Researcher: Which surface does this nanobody cover on its target, a Burkholderiaceae transcriptional regulator with an XRE-family helix-turn-helix domain?
The target sequence: MELAEVFGAVLREHRIRAELTQEQFAFEADIRRNYVSMLELGQHQPTLTMLFSLAAALKCSPSDLIAEVEQKLKNSRRSLRKAPKPAKKRVKASPRKSGREATDSSPRRARG
The starting nanobody: QVQLQESGGGLVQAGGSLRLSCAASGRTLSDYVVAWFRQTPGKEREFVAAIRLASGSTLYADSVKGRLTISRGNAKNTVSLQMNVLKPDDTAVYYCAAGRRLLDLDGLYWGQGTQVTVSS

Modelled complex:
Amino acid sequence: MELAEVFGAVLREHRIRAELTQEQFAFEADIRRNYVSMLELGQHQPTLTMLFSLAAALKCSPSDLIAEVEQKLKNSRRSLRKAPKPAKKRVKASPRKSGREATDSSPRRARG
Amino acid sequence: QVQLQESGGGLVQAGGSLRLSCAASGRTLSDYVVAWFRQTPGKEREFVAAIRLASGSTLYADSVKGRLTISRGNAKNTVSLQMNVLKPDDTAVYYCAAGRRLLDLDGLYWGQGTQVTVSS
């Protein structure tokens, strides 16, 4: 999931929790309602100035929004990291410290 | 530090019109929202309409859309509420409020209110 989509989801969750329509939220943030819609759909990313305006309209800090974005990205990446692990190992050439290359596939596993 | 004075209230028959005005003094309101709220006895204040002075953007309660119009007034630091096709349910004390954020009610400055009475 892309950063813009995760930010849009966090923004929408906060707006709904605040019981605001997109129109009310846009008024408080002093932007067009259509722009709120595009942000929530992940079609745009806000400038830093816009992030502060959005947070003020939600009565939260910009850091609260960003912390939630980081957490959702971390959870999403953790799910992707559960992809099948590659086959083992050889004394010779495997990068030992690369956490991923324990990921060489076993022959019988396309993955799992 | 900001003082708000409403005017234009009164008695009007159903279907009639009134124009309320809110004059602000004490400081520059260039980034402020100015809003109208109303209150009937026994009920909480109800949002009516708001305007952001810098951009001219407006917001209306659903109950008043199409009948009430908020605008910046001709005089500096004034806001008007044109009220058309008035109904008995519009009877209330109308308050002007101003602040940086509409939803930050504790941060709004409030006027004293003006009575609007709509007879059936």
């Amino acid at each position: 999931m892309e950063l813009a989509e995760v930010f849009g989801a966090v923004l929408r969750e906060h707006r709904i929790r605040a019981e605001l329509t997109q129109e009310q939220f846009a008024f408080e943030a002093d932007i067009r309602r259509n722009y709120v819609s595009m942000l929530e759909l992940g079609q745009h990313q806000p400038t830093l100035t816009m992030l502060f305006s959005l947070a003020a309209a939600l009565k939260c800090s910009p850091s609260d929004l960003i912390a939630e974005v980081e957490q959702k990205l971390k959870n999403s990446r953790r799910s992707l990291r559960k992809a099948p692990k590659p086959a083992k190992k050889r004394v010779k050439a495997s990068p030992r410290k690369s956490g991923r290359e324990a990921t060489d596939s076993s022959p019988r596993r396309a993955r799992g | 530090q900001v003082q708000l004075q409403e005017s234009g209230g009164g008695l009007v028959q159903a279907g009639g019109s009134l124009r309320l005005s809110c004059a602000a003094s004490g400081r520059t309101l260039s980034d402020y929202v100015v809003a109208w709220f109303r209150q009937t006895p026994g009920k909480e204040r109800e949002f009516v309409a708001a305007i952001r002075l810098a951009s001219g953007s407006t917001l209306y309660a659903d109950s008043v859309k199409g009948r009430l119009t908020i605008s910046r007034g001709n005089a500096k630091n004034t806001v008007s509420l044109q009220m058309n096709v008035l109904k008995p349910d519009d009877t209330a004390v109308y308050y002007c409020a101003a602040g940086r954020r509409l939803l930050d009610l504790d941060g709004l400055y409030w006027g004293q209110g003006t009575q609007v009475t709509v007879s059936s």

Modeller: It covers a helix carrying the target's Glu23, Gln24, Phe27 and Glu28, the following loop at Asp30, and a patch around Lys59, mainly using CDR2 and CDR3. Numbering is sequential along each chain, with no antibody scheme. Every structure and outcome here is computed, and none is measured. Each step changes the binder and is compared with the reference, the best design so far.

Researcher: Ser55 in CDR2 hydrogen-bonds to target Asp30. Should I expect S55T to boost binding?

Modeller: No, expect about the same binding. Threonine only grazes Asp30, which suggests the hydrogen bond is dispensable. Ser55 stays.

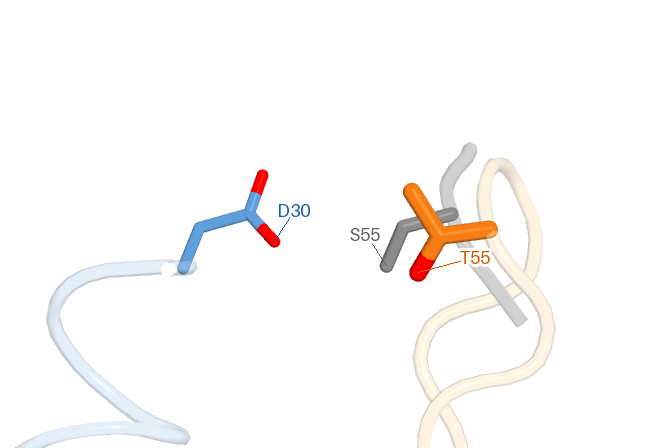
S55T beside target Asp30, with the old side chain gray, the new one orange and target residues blue. Each close-up shows one of several predicted models, with close polar atoms joined by dashes; a bond that most other predictions lack is treated as absent in the text.

Researcher: Arg101 in CDR3 hydrogen-bonds to the backbone of target Ala56. Up, down or flat: binding after R101S?

Modeller: Up, in the prediction. Serine hydrogen-bonds to target Glu28 and the pose shifts. Binder Ser57 gains a hydrogen bond to target Asp30, while binder Leu103 loses its backbone bond to Glu28. A short hydroxyl side chain may let the loop settle better against that carboxylate. This becomes the reference.

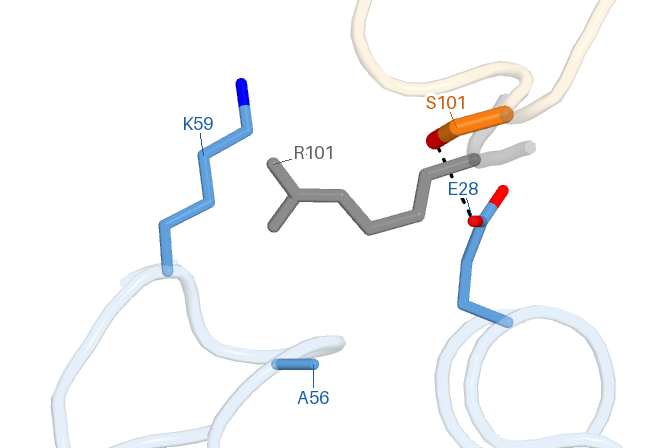
R101S with target Glu28, Ala56 and Lys59.

Researcher: In CDR2, Ala50 rests on target Phe27, Arg52 bonds to the backbone of Phe27 and Glu28 and lies against Phe27 and Asp30, and Leu59 covers Glu23, Gln24 and Phe27. Ser101 has its bond to Glu28. If A50S+R52W+L59P+S101R were built, would it beat the reference?

Modeller: Probably not; it is predicted to fall far short, with no reliable bound arrangement. Tryptophan cannot reproduce arginine's hydrogen bonding and proline constrains the backbone, but the blame cannot be divided among the changes. The reference stands.

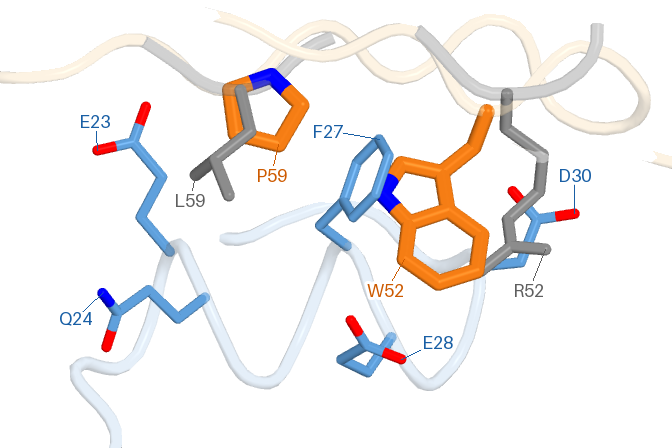
R52W+L59P overlaid on the earlier pose, with target Glu23, Gln24, Phe27, Glu28 and Asp30.

Researcher: Binder Ser57 in CDR2 now hydrogen-bonds to target Asp30. True or false: S57I would boost affinity.

Modeller: True, predicted affinity goes up. In a shifted pose, isoleucine nestles against target Phe27, Asp30 and Ile31. Burying nonpolar surface there probably repays more than the lost hydrogen bond. Ile57 joins Ser101 in the reference.

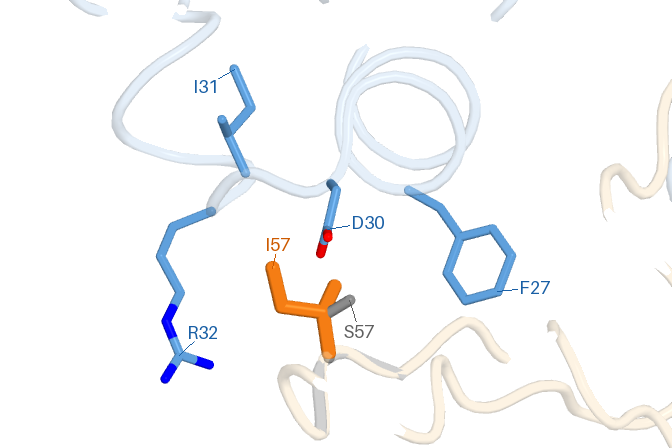
S57I with the old binder overlaid on the new pose, beside target Phe27, Asp30, Ile31 and Arg32.

Researcher: Ser55 still bonds to target Asp30. Is binding better after S55I, or not?

Modeller: Not. It's predicted to be far worse. Isoleucine merely brushes target Asp30 and Arg32, and the pose moves, although binder Arg52 gains a salt bridge to target Glu28. Threonine gave up the hydrogen bond harmlessly, so the likelier trouble is a larger, wholly nonpolar group beside charged residues. Ser55 stays.

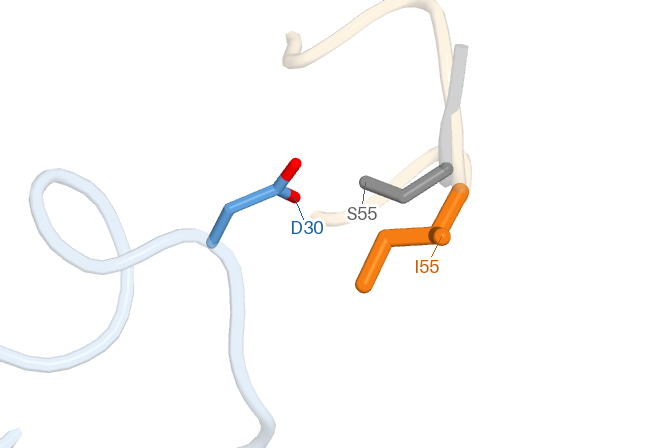
S55I beside target Asp30.

Researcher: Asp106 in CDR3 has no lasting contact with the target. What happens to binding with D106S?

Modeller: Predicted binding stays about level. The pose shifts, but serine finds no steady partner either, so this charge seems to matter little. The change is not kept.

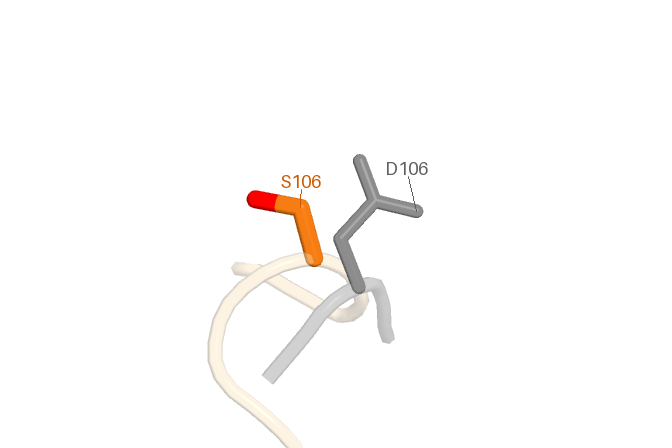
D106S, with no target residue near enough to draw.

Researcher: Ala50 sits against target Phe27. Should I expect A50R to boost binding?

Modeller: No, expect a steep decline. No dependable pose emerges. Alanine's methyl group probably fills a tight space beside the ring, where a long, charged side chain cannot fit. Ala50 stays.

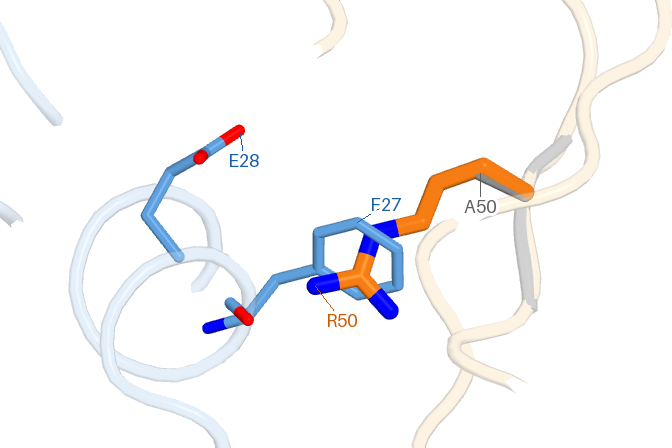
A50R overlaid on the earlier pose, with target Phe27 and Glu28.

Researcher: Arg100 in CDR3 makes no steady target contact. Up, down or flat after R100L?

Modeller: Roughly flat, as modelled. The pose moves, but leucine doesn't engage the target either, which probably explains the indifference. The reference is unchanged.

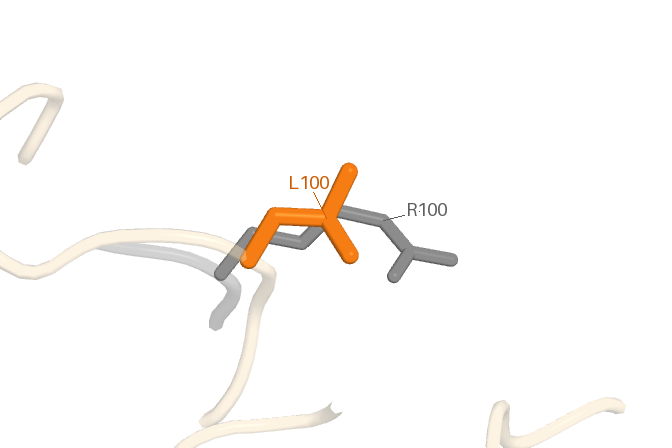
R100L, with no target residue near enough to draw.

Researcher: In CDR2, Ile51 grazes target Phe27, and Ile57 lies against Phe27, Asp30 and Ile31. In CDR3, Leu103 rests on target Glu28 and Lys59, and Leu105 brushes Ala110. Would I51V+I57V+L103S+L105Q, if built, beat the reference?

Modeller: Probably not; predicted binding is far weaker, and the binder cannot be placed with confidence. Every change removes nonpolar surface, a plausible cause, though none is isolated here. All are dropped.

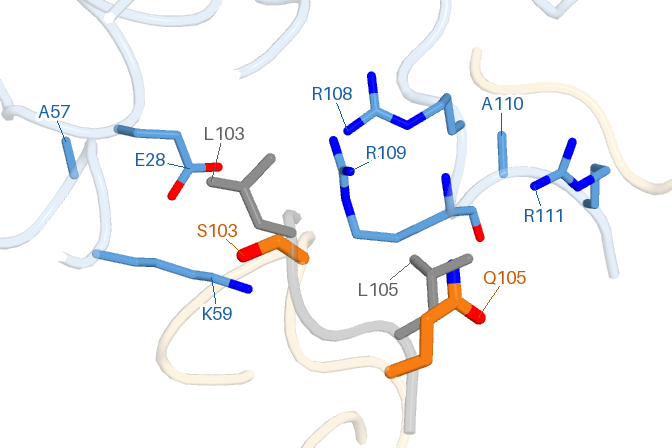
L103S+L105Q overlaid on the earlier pose, with target Glu28, Ala57, Lys59 and Arg108 through Arg111.

Researcher: Thr58 in CDR2 only skims target Phe27. True or false: T58D would boost affinity.

Modeller: False; computed affinity stays about level. The pose shifts and aspartate skims the ring too. This side chain probably contributes little, unlike its neighbour Ile57. Thr58 stays.

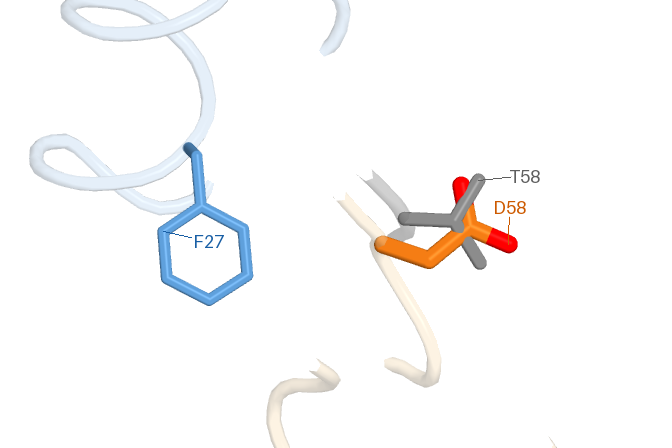
T58D beside target Phe27.

Researcher: Val33 in CDR1 and Leu102 in CDR3 both press on target Phe27, and Leu102's backbone bonds to Glu28. Ile57 covers Phe27, Asp30 and Ile31, while Leu105 grazes Ala110. Is binding better after V33P+I57V+L102Y+L105F, or not?

Modeller: Not. The prediction is far worse, with no trustworthy pose. Reshaping several sides of the pocket around Phe27 at once may spoil the fit, but no single culprit can be named. The reference holds.

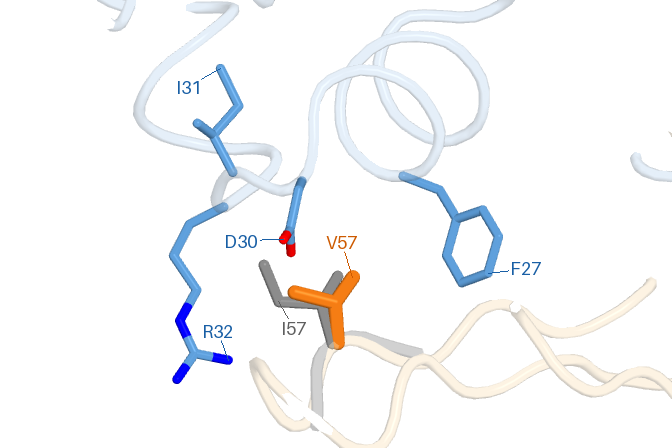
I57V overlaid on the earlier pose, with target Phe27, Asp30, Ile31 and Arg32.

Researcher: Leu103 lies against target Glu28 and Lys59. What happens to binding with L103Y?

Modeller: Predicted binding deteriorates sharply, and no convincing pose remains. Leucine can nestle along the carbon stems of those charged side chains, where a rigid aromatic ring may be too bulky. Leu103 stays.

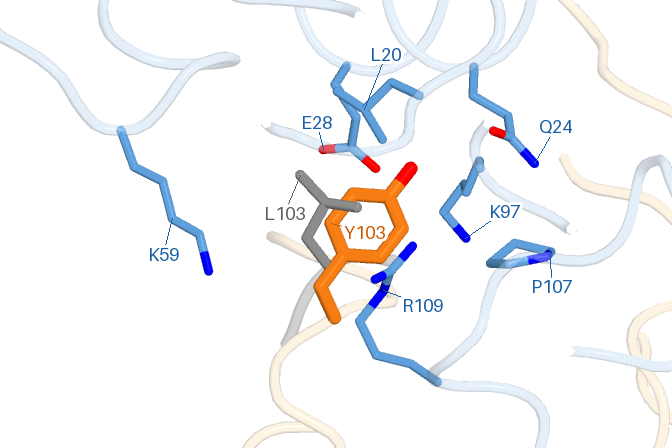
L103Y overlaid on the earlier pose, with nearby target residues including Leu20, Glu28 and Lys59.

Researcher: Take that same leucine against target Glu28 and Lys59. Should I expect L103T to boost binding?

Modeller: No, expect a large decline, again without a reliable pose. Threonine is shorter and more polar. Since both larger and smaller replacements fare badly, the site seems to favor leucine's size and shape, and the reference keeps it.

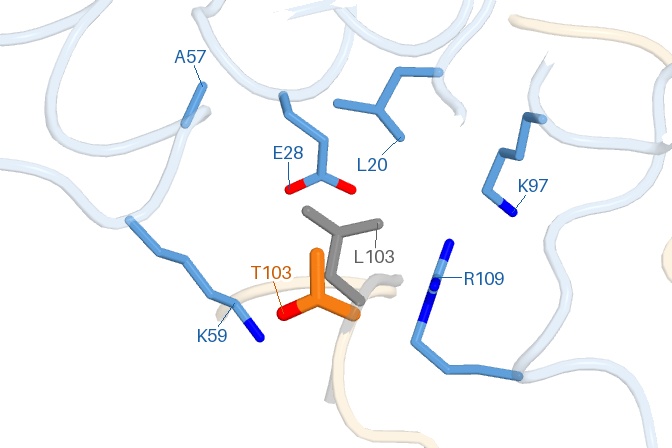
L103T overlaid on the earlier pose, with nearby target residues including Glu28, Ala57 and Lys59.

Researcher: Binder Leu59 in CDR2 spans target Glu23, Gln24 and Phe27. Up, down or flat after L59Q?

Modeller: Down, by prediction. Glutamine reaches the same residues in a shifted pose, and binder Arg52 gains a salt bridge to target Glu28, so the contacts alone don't explain it. A polar amide may simply be a poorer cover for the ring. Leu59 stays.

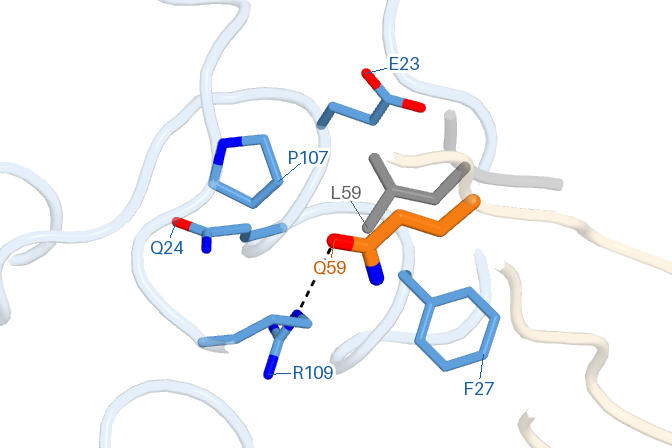
L59Q with target Glu23, Gln24, Phe27, Pro107 and Arg109.

Researcher: Arg52 bonds to the target backbone at Phe27 and Glu28 and leans on Phe27 and Asp30. Leu59 covers Glu23, Gln24 and Phe27, Leu103 meets Glu28 and Lys59, and Leu105 brushes Ala110. Built with R52K+L59R+L103T+L105F, would the binder beat the reference?

Modeller: Probably not; it is expected to fall short. In a shifted pose, Lys52 keeps only the contact with Phe27, Arg59 meets the same residues as leucine, and Phe105 has no steady partner. Thr103 touches Glu28 and bonds through its backbone to target Lys59, while binder Ile57 leaves Phe27. Losing Arg52's hydrogen bonds may contribute. The drop is milder than with L103T alone, so effects don't simply add. Nothing is kept.

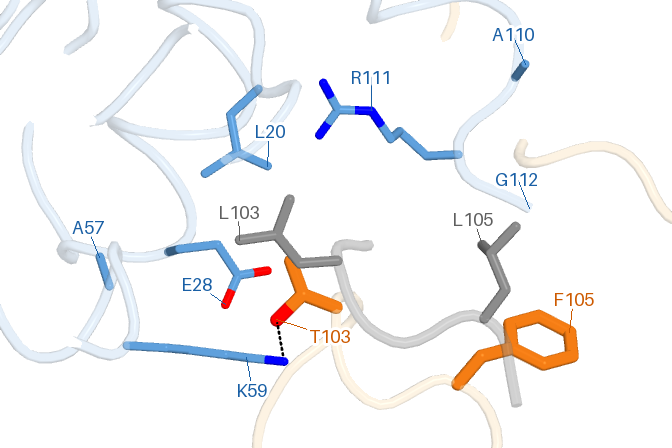
L103T+L105F with nearby target residues including Glu28, Lys59 and Ala110.

Researcher: The reference still has Leu59 across target Glu23, Gln24 and Phe27. True or false: L59S would boost affinity.

Modeller: False; modelled affinity goes down. Serine hydrogen-bonds to Glu23 and still touches Phe27. As the pose shifts, binder Tyr60 adds a backbone bond to Glu23, and binder Arg52 forms a salt bridge with Glu28. As with glutamine, new polar contacts apparently fail to replace leucine's nonpolar cover. Leu59 stays.

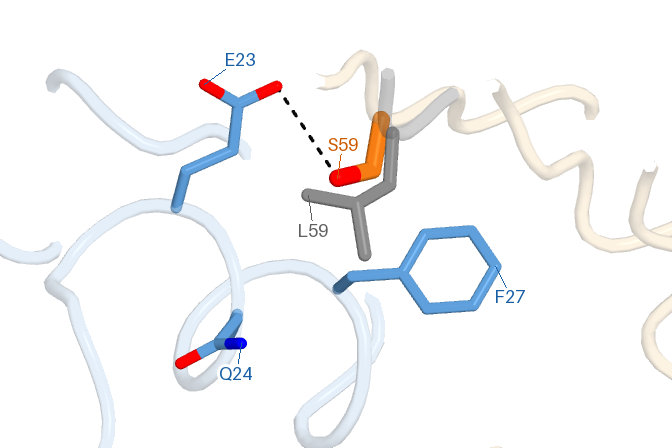
L59S with target Glu23, Gln24 and Phe27.

Researcher: In CDR1, Val33 rests on target Phe27, and Thr28 has no steady target contact. Neither do Arg100 and Asp106 in CDR3. Is binding better after T28D+V33I+R100L+D106S, or not?

Modeller: Better, yes, as predicted. The pose shifts and Ile33 rests on Phe27, while the other changed residues stay off the target. Isoleucine's extra carbon may fill the space by the ring more snugly. R100L and D106S were each about neutral alone, but V33I and T28D are never separated, so the credit belongs to the set. All four enter the reference.

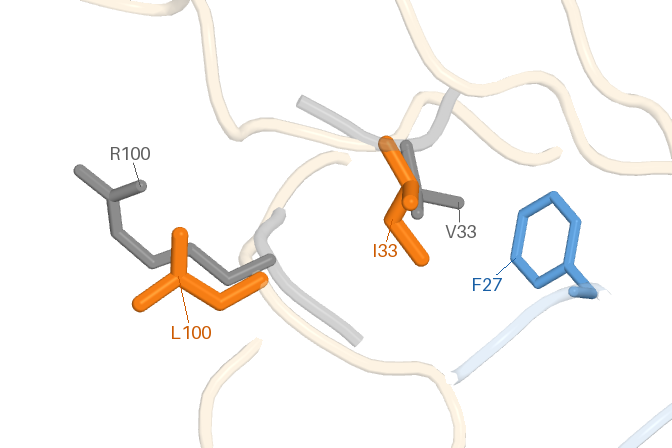
V33I+R100L with target Phe27.

Researcher: Ile57 covers target Phe27, Asp30 and Ile31, and Leu59 covers Glu23, Gln24 and Phe27. In CDR3, Ser101 bonds to Glu28 and Asp104 grazes target Lys59. What happens to binding with I57V+L59N+S101L+D104T?

Modeller: Predicted binding deteriorates greatly, leaving no credible pose. The set trims the nonpolar cover on Phe27 and removes the hydroxyl that bonds to Glu28. Either could matter, and the reference stands.

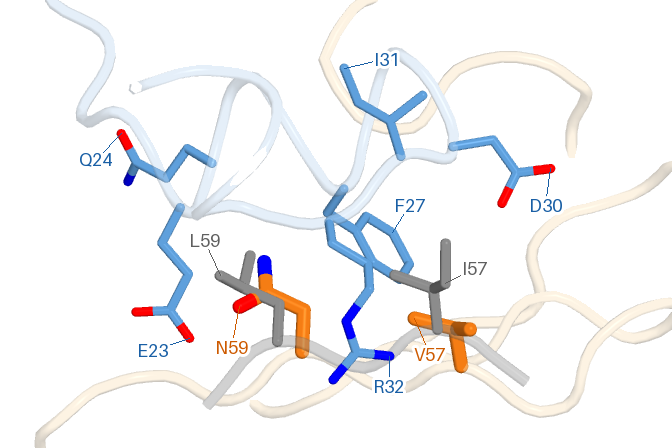
L59N+I57V with target Glu23, Gln24, Phe27, Asp30, Ile31 and Arg32.

Researcher: Where does that leave the design?

Modeller: The best design carries T28D+V33I+S57I+R100L+S101 in place of arginine, along with D106S. It is predicted to bind far better than the start, with moderate confidence in the interface.
Its sequence: QVQLQESGGGLVQAGGSLRLSCAASGRDLSDYIVAWFRQTPGKEREFVAAIRLASGITLYADSVKGRLTISRGNAKNTVSLQMNVLKPDDTAVYYCAAGLSLLDLSGLYWGQGTQVTVSS

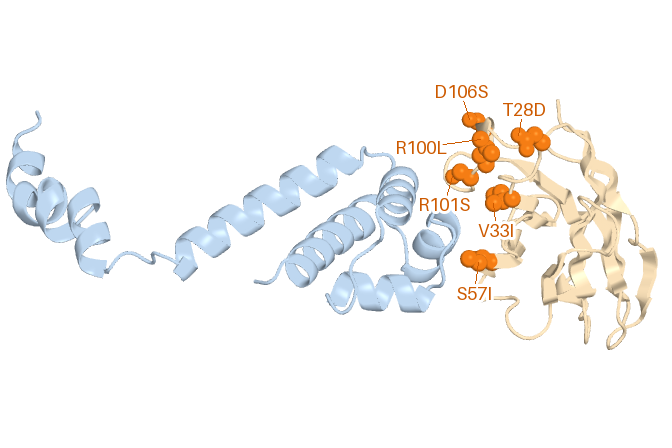
The final complex, with the target pale blue, the binder pale orange and side chains that differ from the start as orange spheres.

Researcher: What does this target want from a binder?

Modeller: The predictions favor a close-fitting, mostly aliphatic pocket around target Phe27, built from binder Ile33, Ala50, Ile57, Leu59 and Leu102. Position 50 appears to need a small side chain, while 57 and 59 do better with branched nonpolar ones than with the polar ones tried. Leucine is also favored at 103, against target Glu28 and Lys59.

Polar groups surround that pocket. Binder Arg52 bonds to the target backbone, Ser101 and the backbone of Leu102 bond to target Glu28, and a small hydroxyl side chain at 55 suits target Asp30. Framework Lys65 forms a salt bridge with target Glu23, though binder Asp62 puts a like charge nearby; neither is varied here.

Binder positions 58, 100 and 106 look tolerant. The predictions argue against arginine at 50, isoleucine at 55, a bulkier or more polar residue at 103, and trading Leu59's nonpolar contact for extra hydrogen bonds.